Designing a nanobody against arsenate reductase

The target is an arsenate reductase from the Saprolegniaceae, possibly a single domain of the protein. The site is a mostly helical surface that mixes hydrophobic and charged side chains.

Target sequence: MPATLYQNPLCNKCCTAKAMLLKYNEERPDESKLDYQVFEYLHVSWTREMLEDILAKIVPGEKSPSPLVMMRKIESEFTDLGLDKLDPVADRLRLLDAMIAHPILIERPIFIVDDKAVVARPADRIFELLS

Starting nanobody: QVQLVESGGGLVQPRGSLRLSCAASGFTDDIIFMSWYRQAPGKEREMVSTILFTGPFINYSDSVKGRFTISRDNAKNTVYLHMNSLKPEDTAVYYCNAFSTMEDPWGQGTQVTVSS

In silico complex, binder last:
């Protein structure tokens, strides 16, 4: 199964993560290269199911991981929509729906390999998922 | 601009040891990896070892694994290649390389010669 990198090409951490994946593969034999796909996360039609799947991979073993672990809190939308004032347990679905309506609220890059995922900040967190 | 200066090359007998240094200067904040490559006469340049500049990732080519060790001193922006159990086939010009999203500079190279 191919790994997945959700990214924005204008984002420095995303460029760094892509450079790391490129170098990682360059130094491996062809049969050992990581097969991965790159998506521009702002153009993805996000659903609750997709976000829940990613959250489960970021925080394995937790029944209801906080959406805040994958949210970009520095964006003006986070404060303008009052998301900084929400209870991440009681208002969990509102946080998920905010990301669906405003994909800029999703933190990037996100790297996914099999049943594991990381928010790659710093970018070298991608190596947590690579052997 | 990043500048790389290699040092430590020389003539050594088989089974001997040598330490190469690569000092990085200039705008080093964007360096992701530091690597050693080598090129023997009539051969293509090949990767020897790579180290993530600020993290734990290290890679070695199969031909040097167990004999060479890459390390870094972040305070000096310097990467080392500790070469042990040297063989005549290790004879080459050794090049330091820095990899970033913006540039991929190389050093001038340092000659390592292992007598036969």
């Amino acid at each position: 199964m191919p790994a997945t990198l959700y990214q924005n090409p204008l984002c420095n951490k995303c460029c760094t993560a892509k450079a790391m994946l490129l170098k990682y593969n360059e130094e491996r034999p062809d049969e050992s290269k990581l097969d991965y796909q790159v998506f521009e996360y702002l153009h993805v039609s996000w659903t609750r199911e997709m976000l829940e799947d990613i959250l489960a991979k970021i925080v394995p073993g937790e029944k209801s991981p906080s959406p805040l672990v994958m949210m970009r809190k520095i964006e003006s939308e986070f404060t303008d929509l009052g998301l900084d004032k929400l209870d991440p347990v009681a208002d969990r679905l509102r946080l998920l729906d905010a990301m669906i309506a405003h994909p800029i609220l999703i933190e990037r890059p996100i790297f996914i390999v099999d049943d594991k995922a990381v928010v790659a900040r710093p970018a070298d967190r991608i190596f947590e998922l690579l052997s | 601009q990043v500048q790389l200066v290699e040092s430590g090359g020389g003539l050594v007998q088989p089974r001997g040891s040598l330490r190469l240094s690569c000092a990085a200067s200039g705008f080093t904040d964007d360096i992701i990896f530091m690597s050693w490559y080598r090129q023997a006469p009539g051969k293509e340049r090949e990767m020897v070892s790579t180290i993530l500049f600020t993290g734990p990732f290290i890679n070695y080519s199969d031909s040097v694994k167990g004999r060479f060790t890459i390390s870094r001193d972040n305070a000096k922006n310097t990467v080392y290649l500790h070469m042990n159990s040297l063989k005549p086939e290790d004879t080459a010009v050794y090049y330091c390389n820095a990899f970033s999203t913006m540039e991929d500079p190389w050093g001038q190279g340092t000659q390592v010669t292992v007598s036969s």

Numbering runs sequentially along each chain, without an antibody scheme. All structures and binding effects here are inferred by computation, not observed. Each round alters the incumbent, the best design so far.

1. What happens to predicted binding if we go with F33S? It gets much weaker. In the binder's CDR1, F33 lies against target M20, K23 and F127, whereas the serine variant finds no reliable binding position. A small polar side chain probably cannot cover this largely nonpolar patch. F33 stays.

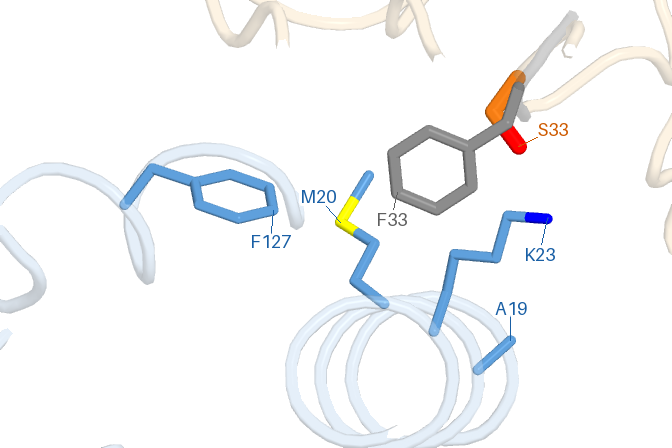
F33S overlaid on the earlier pose near target M20, K23 and F127, with the old side chain gray, the new one orange and target residues blue. The close-ups each come from a single predicted structure, whose polar contacts are dashed; only those that persist from model to model count as bonds in the text.

2. Do L52V and T101D together push predicted affinity up or down? Far down. L52 in CDR2 rests on target D124 and F127, and T101 in CDR3 on target C15. Valine shortens the first side chain and aspartate adds charge to the second. The variant cannot be placed confidently, and either substitution could be responsible.

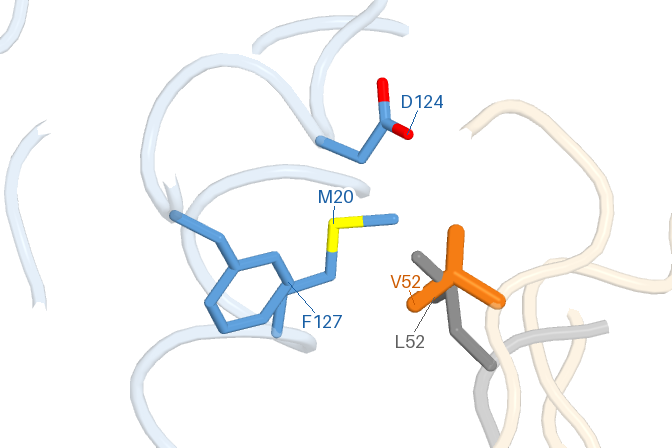
L52V beside target M20, D124 and F127.

3. Should F57Y be considered a downgrade from the incumbent? No, it is a predicted upgrade, and it carries forward. Both rings at this CDR2 position pack against target Y24 and F127. Tyrosine's hydroxyl may suit the polar surroundings, but the unchanged contacts do not explain the gain.

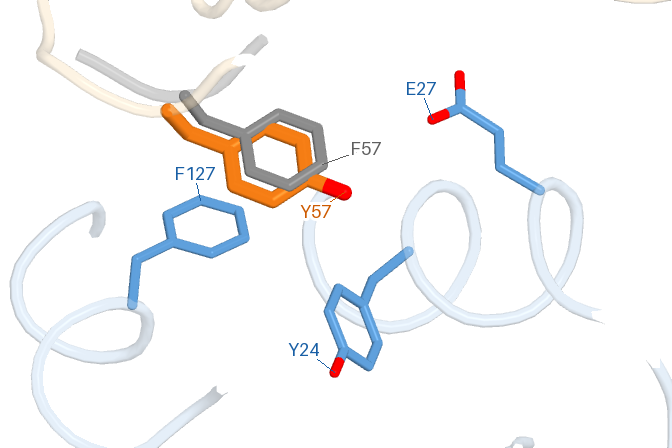
F57Y beside target Y24, E27 and F127.

4. Does the T101E and M102Y variant retain less predicted affinity than the incumbent? Yes, it retains less. E101 keeps threonine's contact with target C15 and adds a hydrogen bond to the backbone of target T16, but binder I32 loses its packing on T16. Neither residue at CDR3 position 102 touches the target steadily. The new bond does not guarantee a net gain, and the pair is dropped.

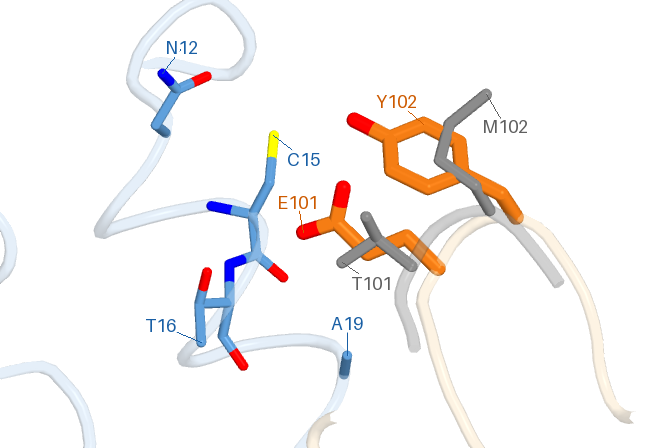
T101E and M102Y, with target C15, T16 and A19.

5. How does modelled binding respond to T50V with N97V? It weakens greatly, leaving no dependable pose. T50 in CDR2 packs against target E27 and hydrogen-bonds to it, while N97 in CDR3 only grazes target K23. Valine has threonine's shape without its hydroxyl, so losing that bond is a plausible cause, though N97V may contribute.

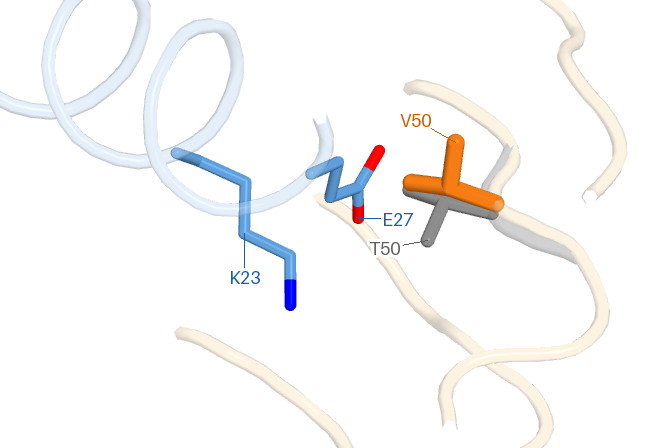
T50V overlaid on the earlier pose near target K23 and E27.

6. In your opinion, do Y57L and F99L raise or lower expected affinity? They lower it sharply. Y57 covers target Y24 and F127, and F99 in CDR3 lies against target A19 and K23. With both leucines, no convincing complex forms. Hydrophobicity alone seems insufficient, although this round cannot say which ring matters more.

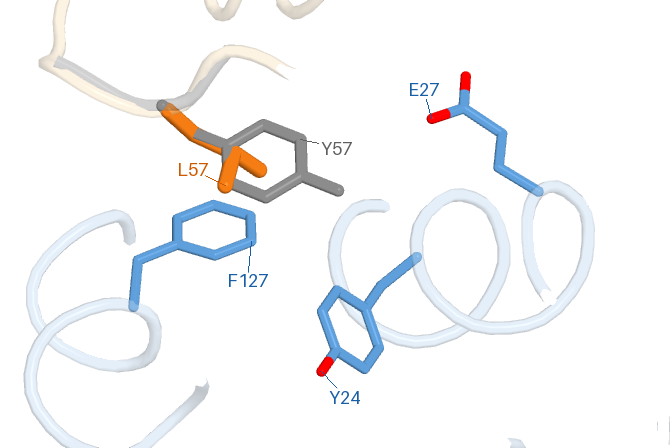
Y57L overlaid on the earlier pose near target Y24, E27 and F127.

7. Is the variant with I32L and T54R a step down from the incumbent? No, it is a predicted step up, and both substitutions are kept. L32 in CDR1 packs on target T16 and M20, as isoleucine does. R54 in CDR2, like threonine, merely brushes target D124. A better leucine fit or attraction between opposite charges might help, but the contacts settle neither possibility.

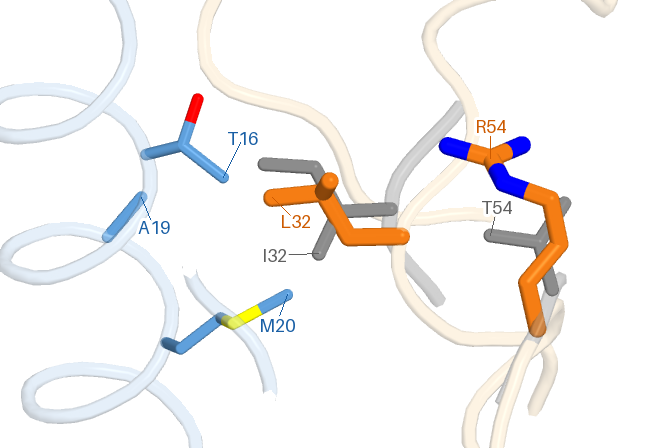
I32L and T54R, with target T16, A19 and M20.

8. With F33H and L52R, does the binder hold less predicted affinity? Yes, far less, and its placement becomes uncertain. Histidine is smaller and more polar than the F33 ring on target M20, K23 and F127. Arginine could in principle pair with target D124, but it replaces leucine's packing there and on F127. Added polarity at either position may be the problem.

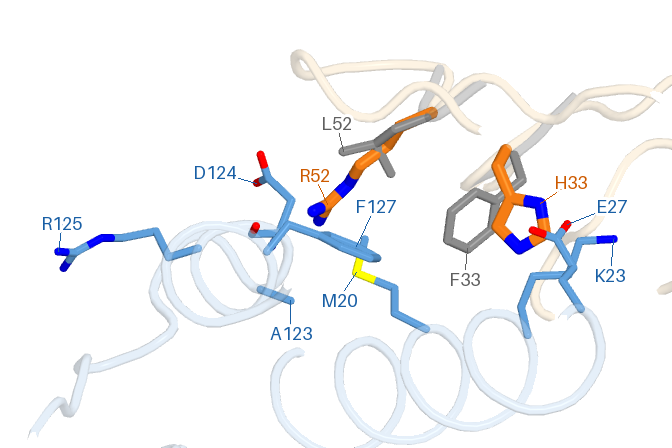
F33H and L52R overlaid on the earlier pose near target M20, K23, D124 and F127.

9. What happens to computed binding with Y57M and T101I? It gets weaker. In this incumbent, Y57 packs on target Y24 and F127 and also hydrogen-bonds to target R28; methionine keeps only F127. I101 settles against target C15 and T16, which threonine only skims. The losses at 57 plausibly outweigh that closer packing, though the effects are not separated.

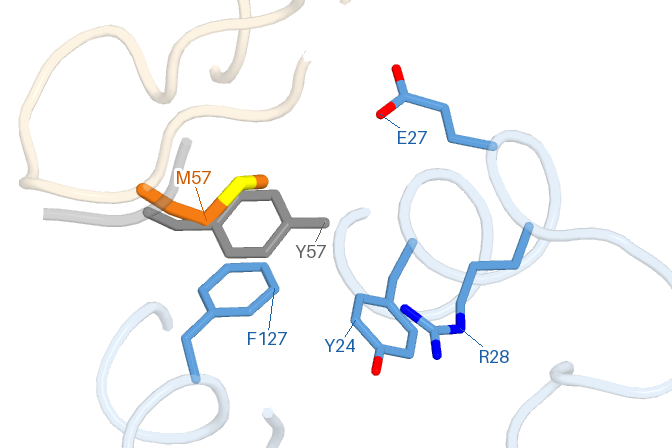
Y57M beside target Y24, R28 and F127.

10. Does Y57L alone move predicted affinity up or down? Down by a large margin, with no reliable pose. Leucine lacks both the flat ring that meets target Y24 and F127 and the hydroxyl that can bond to target R28. Since phenylalanine also supports a complex, the ring is probably the more basic requirement.

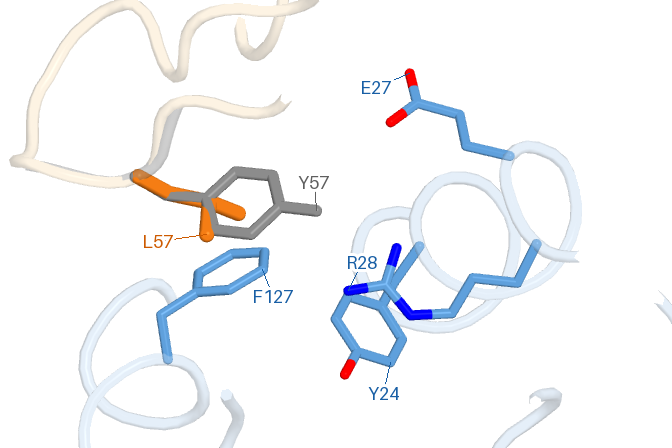
Y57L overlaid on the earlier pose near target Y24, R28 and F127.

11. Should we count S35P with R54Y as a downgrade? Yes, a large predicted one. S35 in CDR1 hydrogen-bonds to target K23, while proline only grazes K23 and E27. Binder N59 also loses its bond to target E27, and Y54, like arginine, hardly reaches target D124. Proline has no hydroxyl and restricts the backbone, making it the likelier, though unproven, cause.

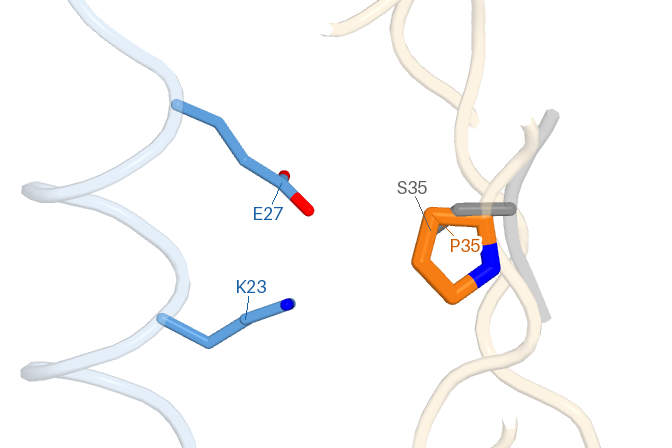
S35P beside target K23 and E27.

12. Does the L52N and F99S variant retain less modelled affinity? Yes, much less, and no trustworthy pose emerges. Polar side chains replace both leucine on target D124 and F127 and phenylalanine on target A19 and K23. The loss of nonpolar surface probably matters, but its cost cannot be divided between the positions.

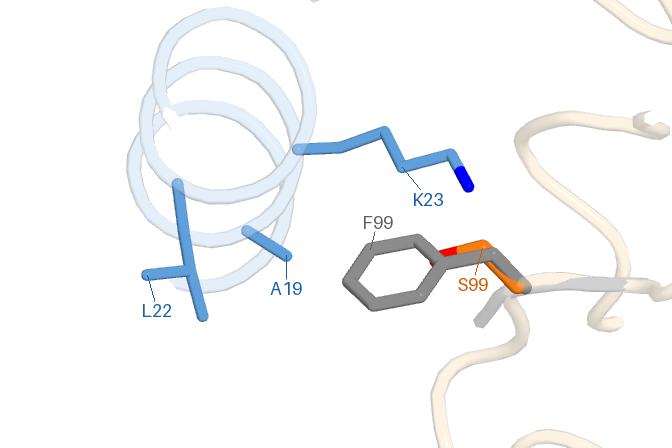
F99S overlaid on the earlier pose near target A19, L22 and K23.

13. What does L52P do to predicted binding? It weakens it. The binder adopts a different pose, with P52 against target L81 instead of leucine's partners, D124 and F127. Leucine's side chain or its less constrained backbone apparently helps maintain the original arrangement.

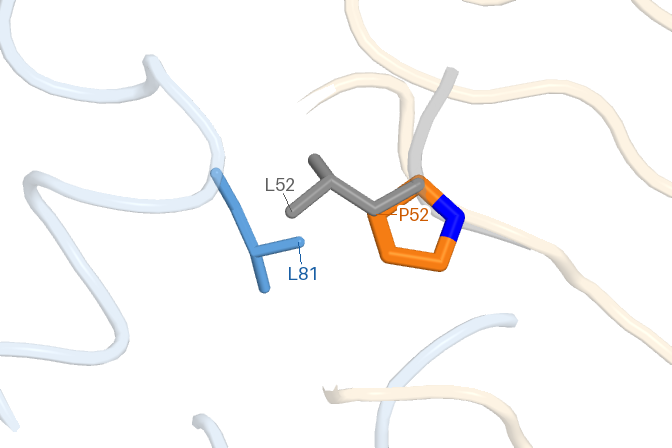
L52P near target L81, with the old binder overlaid on the new pose.

14. Would you expect F99L alone to push affinity up or down? Down, in the prediction. Phenylalanine spans target A19 and K23, whereas leucine keeps only K23. The larger ring seems necessary to reach the short alanine side chain while still covering the lysine.

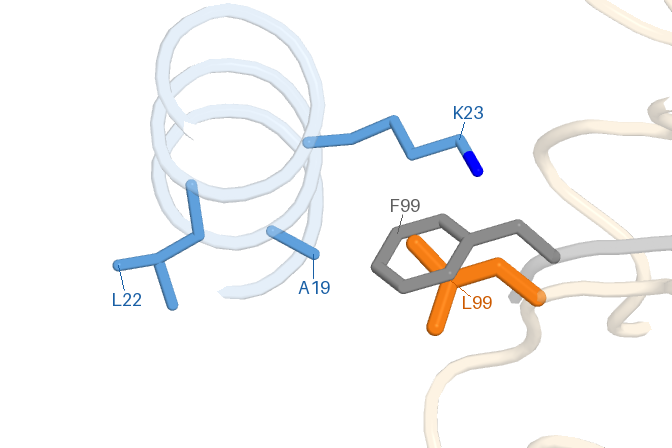
F99L beside target A19, L22 and K23.

15. Is L52Y with F99Y a downgrade from the incumbent? Yes, a large one by computation. Y99 preserves the packing on target A19 and K23. Y52 still meets target D124 but exchanges F127 for M20. This shift suggests a poor fit for the bulkier residue at 52, although the added hydroxyl at 99 could also carry a cost.

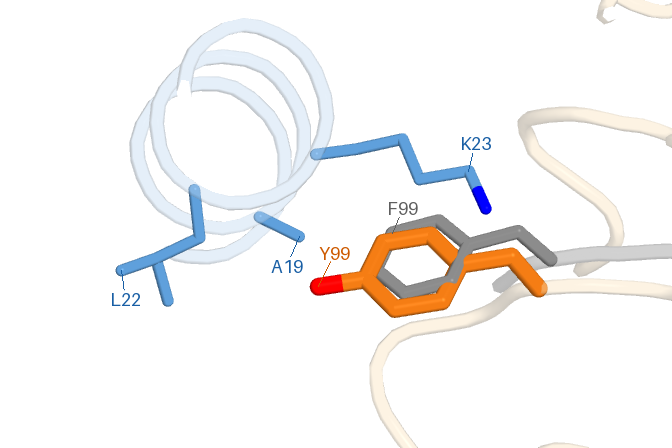
F99Y beside target A19, L22 and K23.

16. Does the T101E and D104S variant retain less predicted affinity? No, it holds more and becomes the incumbent. T101 only skims target C15, T16 and A19, whereas E101 packs on C15 and hydrogen-bonds to T16. CDR3 position 104 makes no steady contact either way, though serine offsets the added negative charge. T101E also appears in the losing pair of round 4, so its value may depend on its partner or on the incumbent, and it cannot take sole credit.

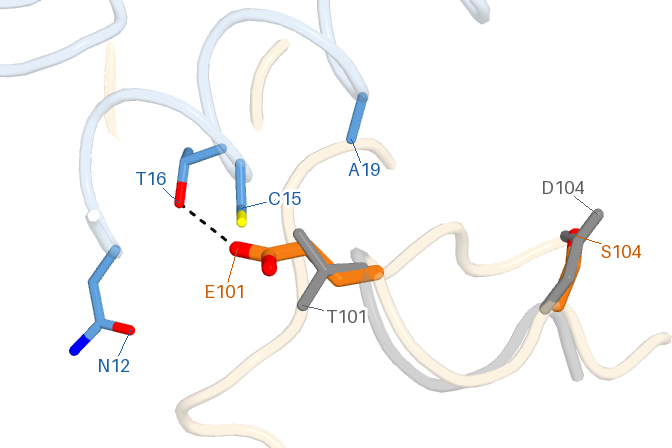
T101E and D104S, with target C15, T16 and A19.

17. What happens to modelled binding if we go with L52Y and E101D? It gets far weaker, and the pose becomes unreliable. Tyrosine adds bulk where L52 rests on target D124. Aspartate keeps the charge of E101 but may be too short for its contacts with target C15 and T16. Either could account for the decline.

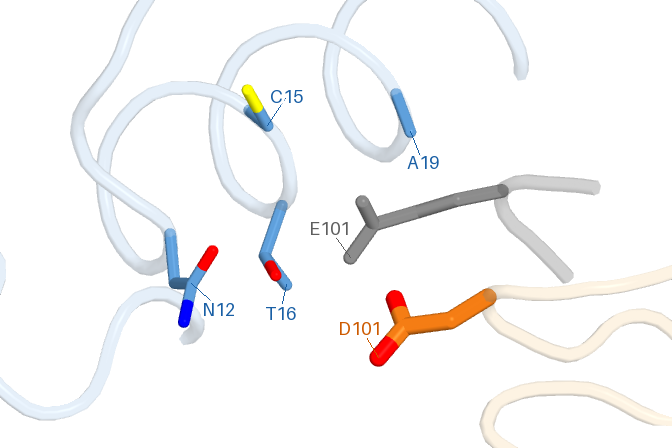
E101D overlaid on the earlier pose near target C15, T16 and A19.

18. Do N97T and E101D send predicted affinity up or down? Far down, again without a dependable pose. N97 has only slight contact with target K23, while E101 packs on target C15 and bonds to T16. Aspartate's shorter reach is a reasonable suspect, but it is never tested alone, and N97 might support the CDR3 loop.

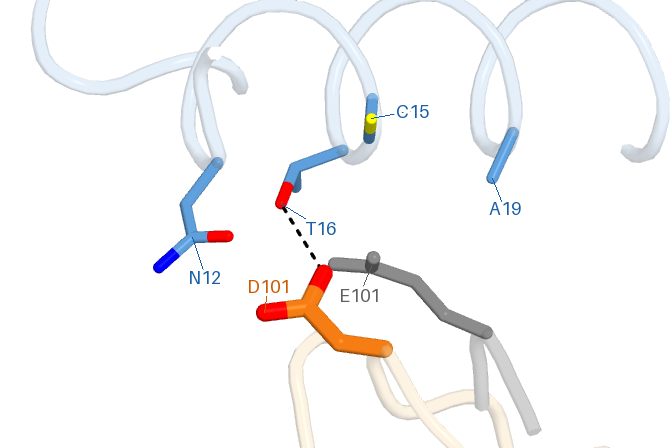
E101D beside target C15, T16 and A19.

The best design is that of round 16, carrying I32L, T54R, F57Y, T101E and D104S. It is predicted to bind far better than the start, with moderate confidence in its interface.

Final nanobody: QVQLVESGGGLVQPRGSLRLSCAASGFTDDILFMSWYRQAPGKEREMVSTILFRGPYINYSDSVKGRFTISRDNAKNTVYLHMNSLKPEDTAVYYCNAFSEMESPWGQGTQVTVSS

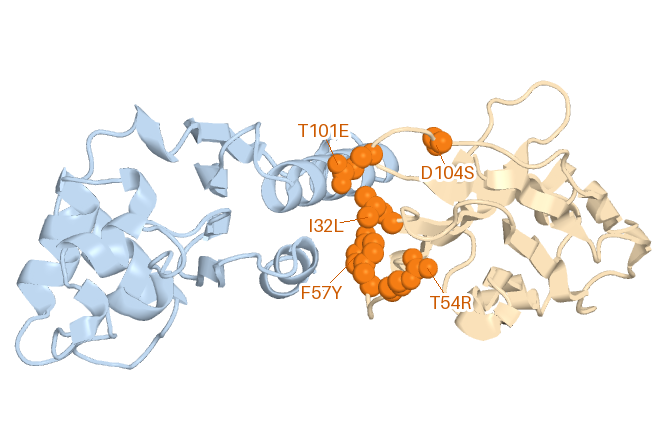
The final complex, with the target pale blue, the binder pale orange and side chains that differ from the start as orange spheres.

For this target, the predictions favor aromatic rings at three binder positions: F33 against target M20, K23 and F127, Y57 against target Y24 and F127, and F99 against target A19 and K23. Single substitutions support each. They also favor leucine at 52, beside target D124, where no alternative tried appears in an improved design.

Around these, the favored design keeps small hydrogen-bonding side chains: S35 for target K23, and T50 and N59 for target E27, against which framework M47 also packs. Binder L32 rests on target T16, and E101 reaches target C15 and T16, although their benefits are seen only in paired substitutions.

The predictions argue against replacing the rings with smaller side chains or putting proline at 52. With less certainty, because the evidence comes from pairs, they also discourage polar or bulky residues at 52, removing the hydroxyls at 35 and 50, and aspartate at 101.